# Side-Chain Swaps in a Minibinder for a RelE/ParE Family Toxin

The target is a type II toxin-antitoxin system RelE/ParE family toxin from unclassified Euryarchaeota, and the sequence used may be one domain of it. In nature, toxins of this type are held in check by a partner antitoxin.

Target sequence: MAKPKLLGIDYAAEAAPVLEEWRRSAREGDGKEKRLAKAKLKSLATFETRAWTNPLTAGDPVAKDRWPGILVRDYGDDIPNLFRFELAERWRGYYSLVGEPGGARVWILYLWDHRMYSKQSGYSKK

The binder is a 66-residue minibinder. Every structure and every outcome below was computed, not measured, so whether any of these designs truly binds is unknown.

Starting design: QRDSYRPSRLRIHLLLQQVARREGFDFSNKGNFEAIYRELLREFPDLTNEPDRKEVKEILRKLMSQ

The two are predicted to dock like this:
Amino acid sequence: MAKPKLLGIDYAAEAAPVLEEWRRSAREGDGKEKRLAKAKLKSLATFETRAWTNPLTAGDPVAKDRWPGILVRDYGDDIPNLFRFELAERWRGYYSLVGEPGGARVWILYLWDHRMYSKQSGYSKK
Amino acid sequence: QRDSYRPSRLRIHLLLQQVARREGFDFSNKGNFEAIYRELLREFPDLTNEPDRKEVKEILRKLMSQ
Repeated sequence: MAKPKLLGIDYAAEAAPVLEEWRRSAREGDGKEKRLAKAKLKSLATFETRAWTNPLTAGDPVAKDRWPGILVRDYGDDIPNLFRFELAERWRGYYSLVGEPGGARVWILYLWDHRMYSKQSGYSKK
Repeated sequence: QRDSYRPSRLRIHLLLQQVARREGFDFSNKGNFEAIYRELLREFPDLTNEPDRKEVKEILRKLMSQ
């Protein structure tokens, strides 16, 4: 399977505010808050470098029966794929690789702390 | 390249959210429908063919009805 030409990395509506909060905390937070935000931002930058190298291997594919239910609520049934990646401080991200003219784009759909990740996907209710 | 011709509903959904967020158009204000629609098509001319325009309207309607 050939890797696609990656045209960009974008953050969807539920993920973008989380990223902006990390940026705010890294600038304006107290010592601990600032350090934790910087660690998360550094781990995200490391992920983005991996995604630019190969978006098919930057994260781990998620089997469809393990997709979080909120994903269907937010985006419906027409999601082509889902990948998960790990970040500092036990955070997880999810992205989809979405085709567009000329190549593909990584869309980061969620950035979840450990509690949210466990609630939404870690221990299946099935 | 048949897969490259399929409209991606996820892409349209994400772009509508991105445009609305960037321009400050609230989905809860039904008066914003036309502004969001026109801005999306202005920025992404590859979506201006008739089937894609209809898909954009359908997805935008769903987003604004939530």

The site combined two kinds of surface. The target's Tyr75, Pro80, Val98, Trp107 and Leu109 offered apolar and aromatic contacts, while its Asp74, Asp78 and Glu100 brought negative charge. The binder met this surface mainly with its first helix. In the starting model, binder Leu10, Leu14 and Leu15 covered the apolar part, Arg9 formed a salt bridge with Asp78, and Arg11 lay against Val98 and Glu100.

Each step below altered the best design so far, and its swaps were carried forward only where the text says so.

## Step 1: Gln1Phe + Asp3Tyr + Pro7Ala

Gln1 and Asp3 sat in the loop before the first helix, and Pro7 lay early in that helix. None of the three held a steady contact with the target.

The predicted effect was strongly positive, and all three swaps were carried forward. Even so, Phe1 and Ala7 still made no steady contact, and Tyr3 only grazed Glu100. Removing the negative charge of Asp3 near Glu100 may have helped, but the contacts explain little of the gain.

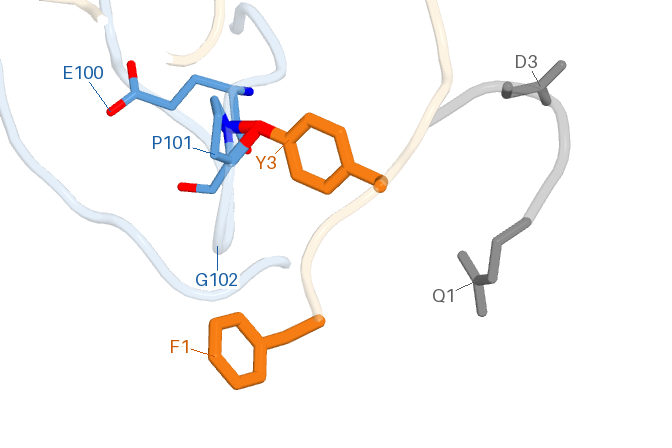
Close-up of Asp3Tyr and Gln1Phe near target residues Glu100, Pro101 and Gly102, with the old side chains in gray, the new ones in orange and the target's residues in blue. Here and below, any dashes link polar atoms that lie close in one sampled model; the text follows the consensus of the predictions, so the two can differ.

## Step 2: Leu10Asn + His13Met + Arg21Phe

All three positions were in the first helix. Leu10 lay against the target's Tyr75, Ile79, Pro80 and Val98. His13 hydrogen-bonded to the backbone of Asp74 and rested on Tyr75, while Arg21 made only light contact with Ala13 and Ala16.

The predicted effect was strongly negative, and the swaps were dropped. The model no longer placed the binder reliably, so no new contacts can be described. Asparagine's polarity probably suited the apolar surroundings of Leu10 poorly.

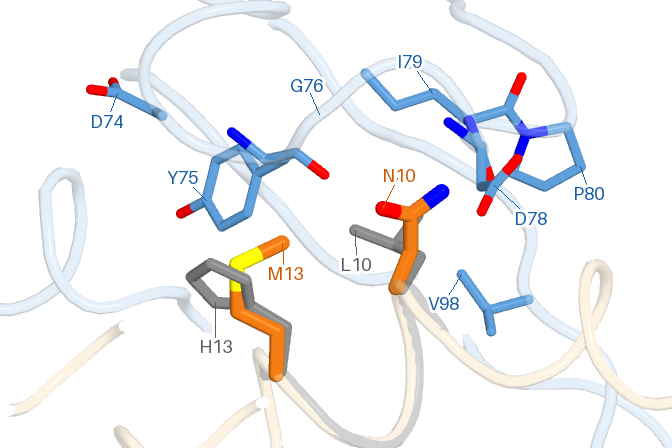
Close-up of Leu10Asn and His13Met near target residues Asp74, Tyr75, Ile79, Pro80 and Val98.

## Step 3: Arg11Met + Gln17Val

On the first helix, Arg11 rested against the target's Val98 and Glu100, and Gln17 against Ala13.

This pair also had a strongly negative predicted effect, and the best design so far was kept. The binder's position became uncertain in the model. One likely factor is that methionine has no positive charge to offer Glu100, though the two swaps were not tested apart.

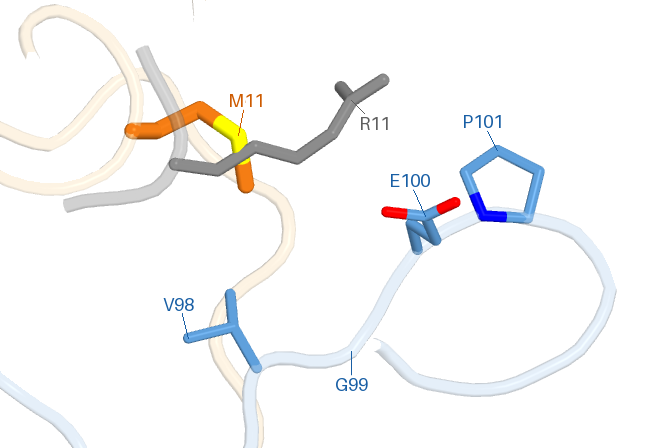
Close-up of Arg11Met near target residues Val98, Gly99, Glu100 and Pro101.

## Step 4: Tyr5Val + Arg9Tyr + His13Phe

Tyr5, near the start of the first helix, lightly touched the target's Glu100 and Pro101. Arg9 formed a salt bridge with Asp78, and His13 hydrogen-bonded to the backbone of Asp74 while resting on Tyr75.

The prediction was strongly negative for the trio, which was not kept. No trustworthy placement emerged. Tyrosine at position 9 lacks the charge that arginine presented to Asp78, which may have contributed.

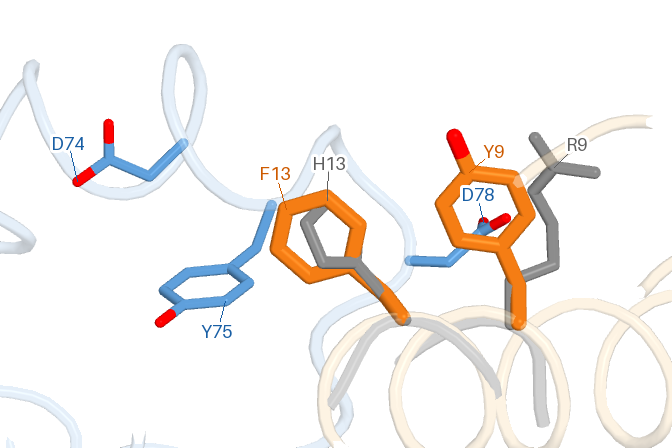
Close-up of His13Phe and Arg9Tyr near target residues Asp74, Tyr75 and Asp78.

## Step 5: Asn29Asp + Glu58Ala

Asn29 sat in a loop and Glu58 in the third helix. Neither had a steady contact with the target.

The predicted effect was positive, and both swaps joined the best design so far. Asp29 and Ala58 remained clear of the target as well, so the contacts do not explain the improvement.

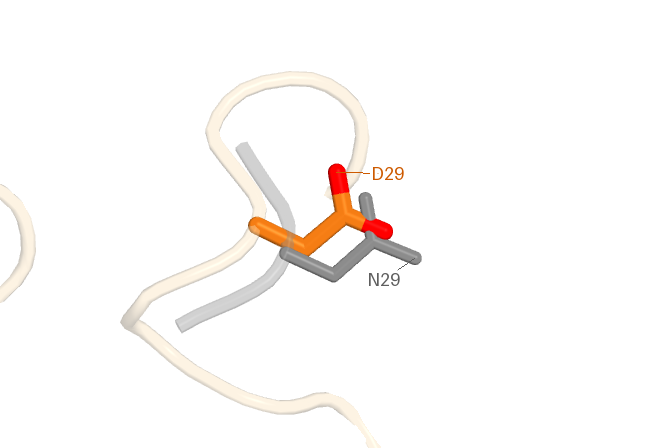
Close-up of Asn29Asp, with no target residue near enough to be drawn.

## Step 6: Arg2Met + Leu10Tyr + Leu15Ile

Arg2, in the leading loop, had no steady contact. Leu10 lay against the target's Tyr75, Ile79, Pro80 and Val98, and Leu15 against Trp107.

A strongly negative effect was predicted, and the swaps were discarded. The binder could not be positioned with any assurance. Tyrosine is bulkier and more polar than leucine, which may have disturbed the fit at position 10.

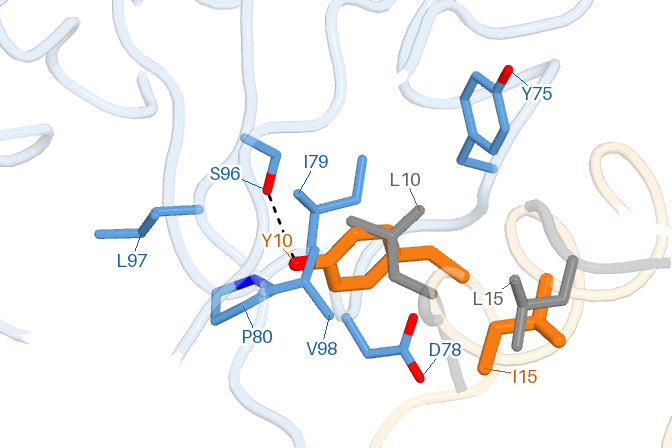
Close-up of Leu10Tyr and Leu15Ile near target residues Tyr75, Ile79, Pro80, Val98 and others close by.

## Step 7: Arg2Ile + His13Trp

Arg2 again had no steady contact. His13 hydrogen-bonded to the backbone of the target's Asp74 and rested on Tyr75.

The predicted effect was neutral, so the best design so far stayed as it was. Ile2 made no steady contact. Trp13 kept the hydrogen bond and the Tyr75 contact and also reached Gly76, while Gln17 gained a hydrogen bond to the backbone of Asp74. Against this, Leu10 lost Tyr75, Leu14 lost Leu109 and Gln18 lost Trp107. These gains and losses may have balanced out.

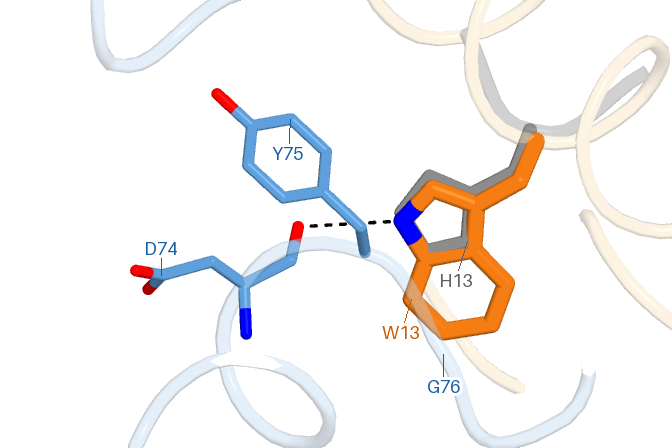
Close-up of His13Trp near target residues Asp74, Tyr75 and Gly76.

## Step 8: Arg9Trp + Leu14His + Asp46Glu

Arg9 held its salt bridge with the target's Asp78. Leu14 lay against Tyr75, Trp107 and Leu109, and Asp46, in a loop beyond the first helix, rested on Pro101.

For this combination the predicted effect was strongly negative, and none of it was retained. The model lost a dependable pose. Histidine is more polar than leucine and probably a poorer match for the apolar surface around position 14.

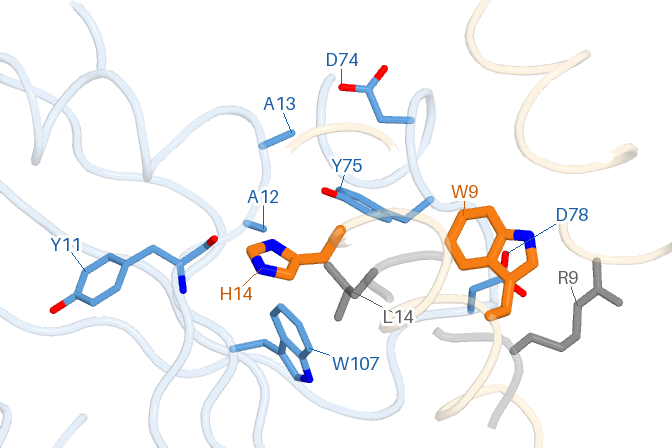
Close-up of Leu14His and Arg9Trp near target residues Tyr75, Asp78, Trp107 and others close by.

## Step 9: Arg9Lys + Leu14Arg + Gln18Lys

The same Arg9 and Leu14 contacts were in play, together with Gln18, which lay against the target's Trp107.

The predicted effect was again strongly negative, and the best design so far did not change. The predicted placement was too uncertain to interpret. Arginine at position 14 would set a charge against an apolar surface, a plausible cause that this trio cannot isolate.

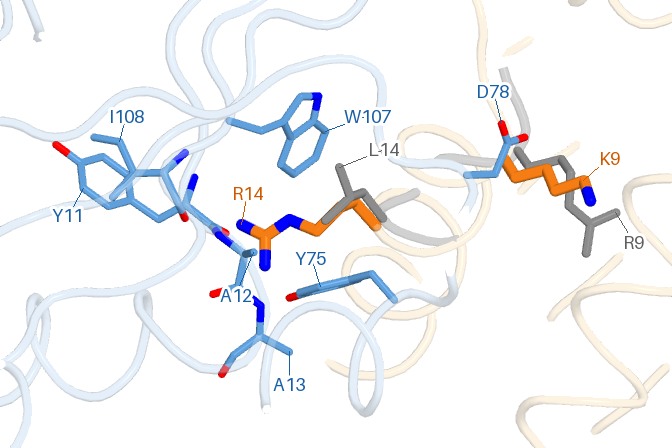
Close-up of Leu14Arg and Arg9Lys near target residues Tyr75, Asp78, Trp107 and others close by.

## Step 10: Arg11Ser + Leu14Met + Gln17Ile

Arg11 touched the target's Val98 and Glu100. Leu14 covered Tyr75, Trp107 and Leu109, and Gln17 rested on Ala13.

Here too the prediction was strongly negative, and the swaps were abandoned. The model offered no firm arrangement at the interface. Serine is shorter than arginine and uncharged, so it probably could not replace the contact with Glu100.

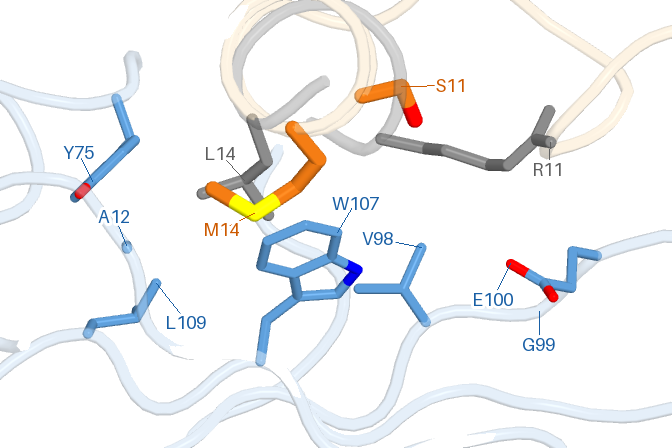
Close-up of Leu14Met and Arg11Ser near target residues Tyr75, Val98, Glu100, Trp107, Leu109 and others close by.

## Step 11: Arg11Lys + Gln17Ala

Arg11 and Gln17 had the contacts just described, with Val98 and Glu100 for the first and Ala13 for the second. Lysine would keep the positive charge at position 11.

The pair had a strongly negative predicted effect and was not adopted. With the binder's placement unresolved, the contacts cannot show which swap mattered, or why.

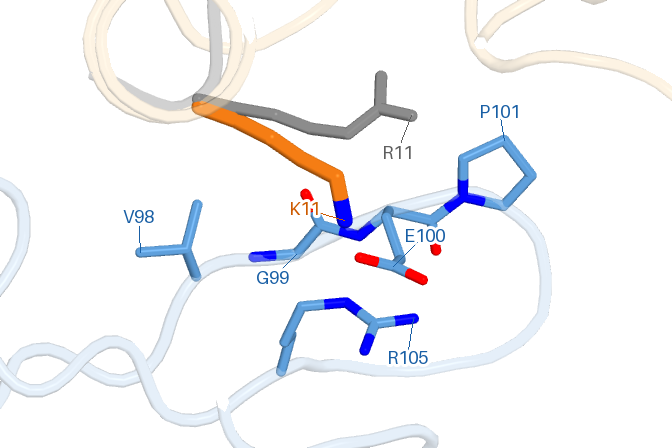
Close-up of Arg11Lys near target residues Val98, Gly99, Glu100, Pro101 and Arg105.

## Step 12: Leu10Phe + Asp46Glu

Leu10 lay against the target's Tyr75, Ile79, Pro80 and Val98, and Asp46 against Pro101.

The predicted effect was strongly negative, and the best design so far stood. This time the pose was readable, but it had shifted. Phe10 kept all of leucine's contacts and added Ser96 and Leu109, whereas Glu46 lost Pro101. Arg11 came away from Val98 and Glu100, and the hydrogen bond from His13 moved from the backbone of Asp74 to that of Tyr75. Phenylalanine's extra bulk may have pushed the helix out of place.

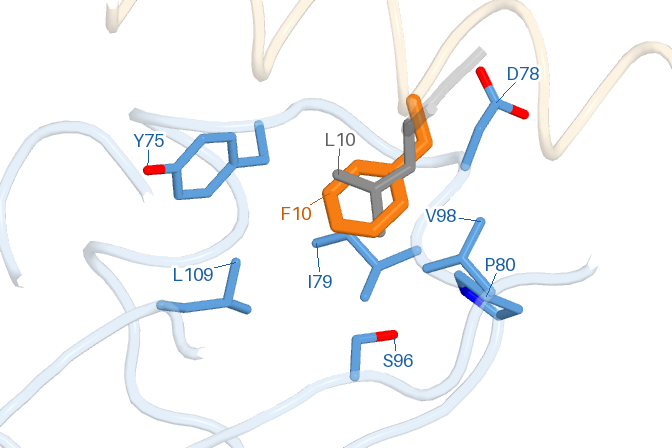
Close-up of Leu10Phe near target residues Tyr75, Ile79, Pro80, Ser96, Val98 and Leu109.

## Step 13: Arg2Leu + Arg11His + Gln17Lys

Arg2 was free of steady contact, Arg11 rested on the target's Val98 and Glu100, and Gln17 on Ala13.

The trio was predicted to have a strongly negative effect and was set aside. No pose could be relied on. Histidine is smaller than arginine and usually carries less positive charge, which may have weakened the pairing with Glu100.

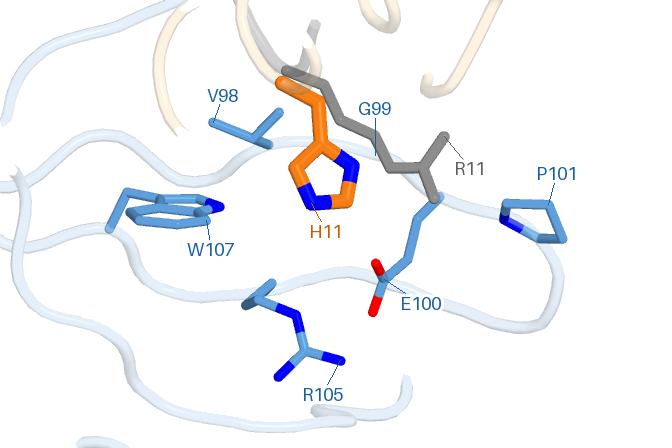
Close-up of Arg11His near target residues Val98, Glu100, Pro101 and others close by.

## Step 14: Leu10Glu + Leu15Phe + Gln18Leu

Leu10 had its apolar contacts with the target's Tyr75, Ile79, Pro80 and Val98. Leu15 and Gln18 both lay against Trp107.

The predicted effect was strongly negative, and nothing was carried forward. The model could not settle the binder on the site. Glutamate would bring a negative charge to an apolar patch beside Asp78, a likely mismatch.

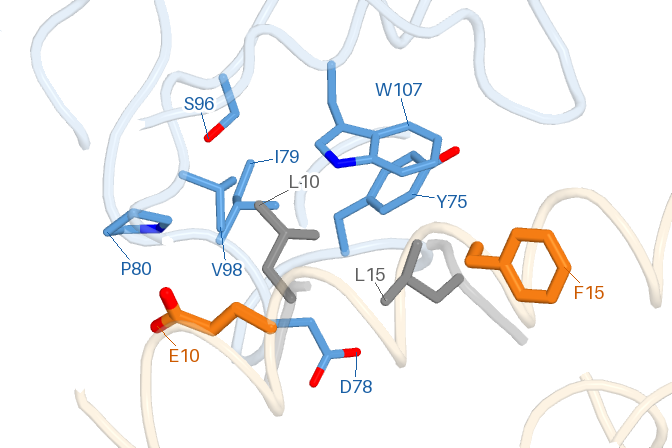
Close-up of Leu10Glu and Leu15Phe near target residues Tyr75, Asp78, Ile79, Pro80, Val98 and Trp107.

## Step 15: Arg2Phe + Leu10Met + Gln17Phe

Arg2 had no steady contact, Leu10 kept the same four target neighbors, and Gln17 rested on Ala13.

This set also had a strongly negative predicted effect and was rejected, although its pose could be read. Phe2 reached Leu97, and Phe17 lay on Tyr75 instead of Ala13. Met10 gained Asp78 and Leu109 but lost Val98. Arg11 formed a salt bridge with Glu100 but left Val98, and His13 lost its hydrogen bond to the backbone of Asp74. That last loss may have mattered, but the contacts do not settle the question.

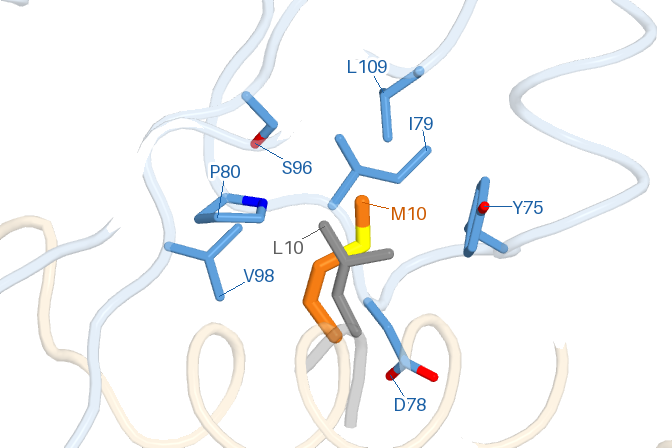
Close-up of Leu10Met near target residues Tyr75, Asp78, Ile79, Pro80, Val98 and Leu109.

## Step 16: His13Trp + Arg21Asn

His13 hydrogen-bonded to the backbone of the target's Asp74 and rested on Tyr75. In the best design so far, Arg21 now lay on Pro17 and formed a salt bridge with Glu20.

The predicted effect was strongly negative, and both swaps were left out. Trp13 kept only Tyr75, and Asn21 barely met Ala13. Since Trp13 had been neutral alongside Ile2, the uncharged Asn21, unable to form the salt bridge, is the likelier culprit, though this was not isolated.

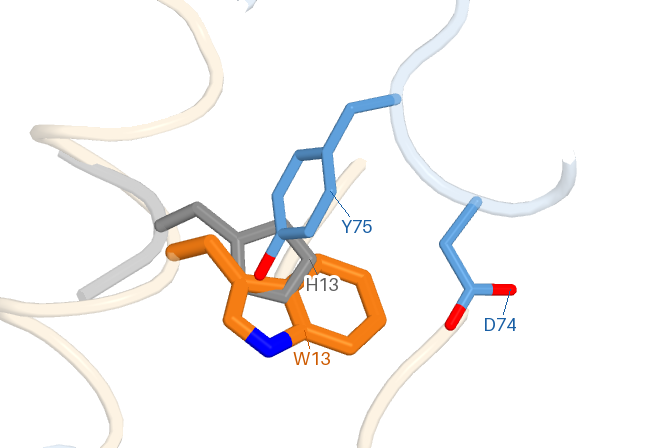
Close-up of His13Trp near target residues Asp74 and Tyr75.

## Step 17: His13Lys + Gln17Lys + Arg21Trp

The old contacts were those of His13 with the target's Asp74 and Tyr75, Gln17 with Ala13, and Arg21 with Pro17 and Glu20.

The predicted effect was positive, and all three swaps were carried forward. Lys13 preserved both of histidine's contacts. Lys17 stayed on Ala13, added Tyr75 through packing and a hydrogen bond, and formed a salt bridge with Glu14. Trp21 covered Ala16, Pro17 and Glu20. Elsewhere, Tyr3 reached Pro101 and Arg11 formed a salt bridge with Glu100, while Leu10 gave up Tyr75 and Pro80 for Asp78. The added positive charge probably suited this acidic surface, but the swaps share the credit.

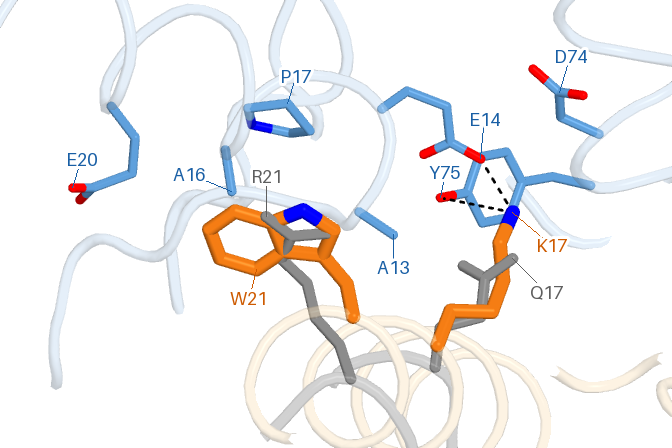
Close-up of Arg21Trp and Gln17Lys near target residues Ala13, Glu14, Ala16, Pro17, Glu20 and Tyr75.

## Step 18: Leu10Asn + Arg11Ile

Leu10 now lay against the target's Asp78, Ile79 and Val98, and Arg11 held its salt bridge with Glu100.

The predicted effect was strongly negative, and the best design so far was unchanged. Confidence in the binder's placement disappeared. Isoleucine cannot form a salt bridge with Glu100, which may be part of the reason.

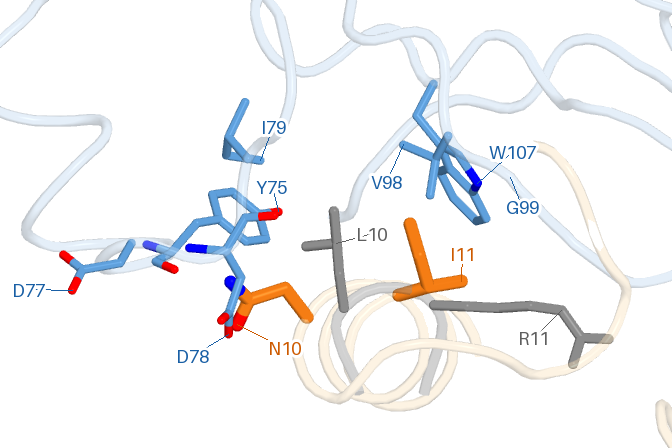
Close-up of Leu10Asn and Arg11Ile near target residues Asp78, Ile79, Val98 and others close by.

## Step 19: Arg9Lys + Gln18Ser

Arg9 formed a salt bridge with the target's Asp78. Gln18 hydrogen-bonded to the backbone of Tyr11 and lay against Trp107.

The predicted effect was neutral, and the swaps were not adopted. Lys9 had no steady contact, and Ser18 only brushed Tyr11 and Ala13, while Arg11 packed more closely on Glu100. The contacts do not make clear why these losses cost so little.

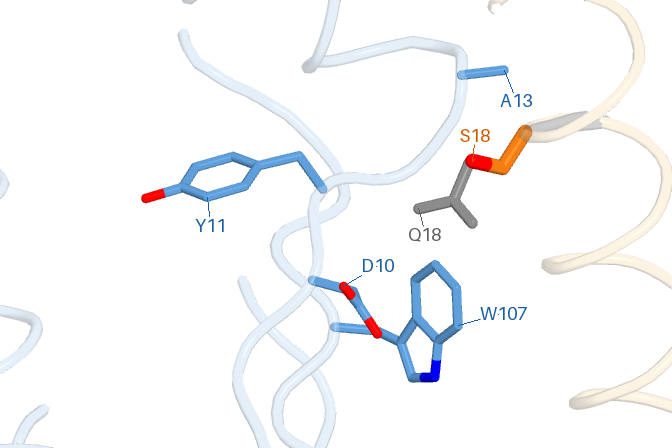
Close-up of Gln18Ser near target residues Asp10, Tyr11, Ala13 and Trp107.

## The Best Design Overall

The best design overall was the one reached at step 17. It carried Gln1Phe, Asp3Tyr, Pro7Ala, His13Lys, Gln17Lys, Arg21Trp, Asn29Asp and Glu58Ala, and its predicted effect relative to the start was strongly positive.

Final design: FRYSYRASRLRIKLLLKQVAWREGFDFSDKGNFEAIYRELLREFPDLTNEPDRKEVKAILRKLMSQ

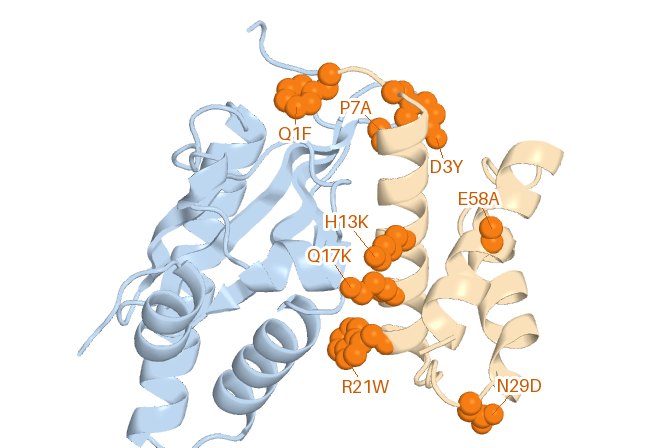
The whole final complex, with the target in pale blue, the binder in pale orange and the side chains that differ from the start as orange spheres.

## What This Target Wants from a Binder

The predictions favor a first helix that sets leucines against the target's apolar surface and positive charges against its acidic residues. Leu10, Leu14 and Leu15 supplied the apolar contacts, reaching Ile79 and Val98, Tyr75 and Trp107, and Trp107 respectively. Every replacement tried at these positions, whether polar, charged or simply a different apolar shape, fell in a strongly negative combination. None was tested alone, so keeping leucine is the cautious reading.

Arg11, facing Glu100, is also best kept. Five different replacements failed there, including lysine, so positive charge alone may not be enough, though each had a partner swap. Arg9 paired with Asp78, but lysine was tolerated there in one combination. Tyrosine and tryptophan at position 9 appeared only in failing sets.

Position 13 favored a side chain that can rest on Tyr75 and hydrogen-bond to the backbone of Asp74. Lysine did so in the best design, and tryptophan was neutral once. Lysine at position 17 could pair with Glu14, yet it also appeared in a failing set, so its value seems to depend on its neighbors. At position 21, tryptophan covered Ala16, Pro17 and Glu20, whereas asparagine largely lost contact. Gln18 touched Tyr11 and Trp107, but serine there was tolerated once.

In the leading loop of the final model, Phe1 lay on Met1, Pro4, Leu56 and Leu97, and Tyr3 on Gly99, Glu100 and Pro101, which favors aromatic side chains there. The main things to avoid are polar or charged groups in place of the central leucines and the loss of positive charge opposite Glu100. The gains from positions 29 and 58 remain unexplained by contacts, a reminder that not every predicted improvement arises at the interface.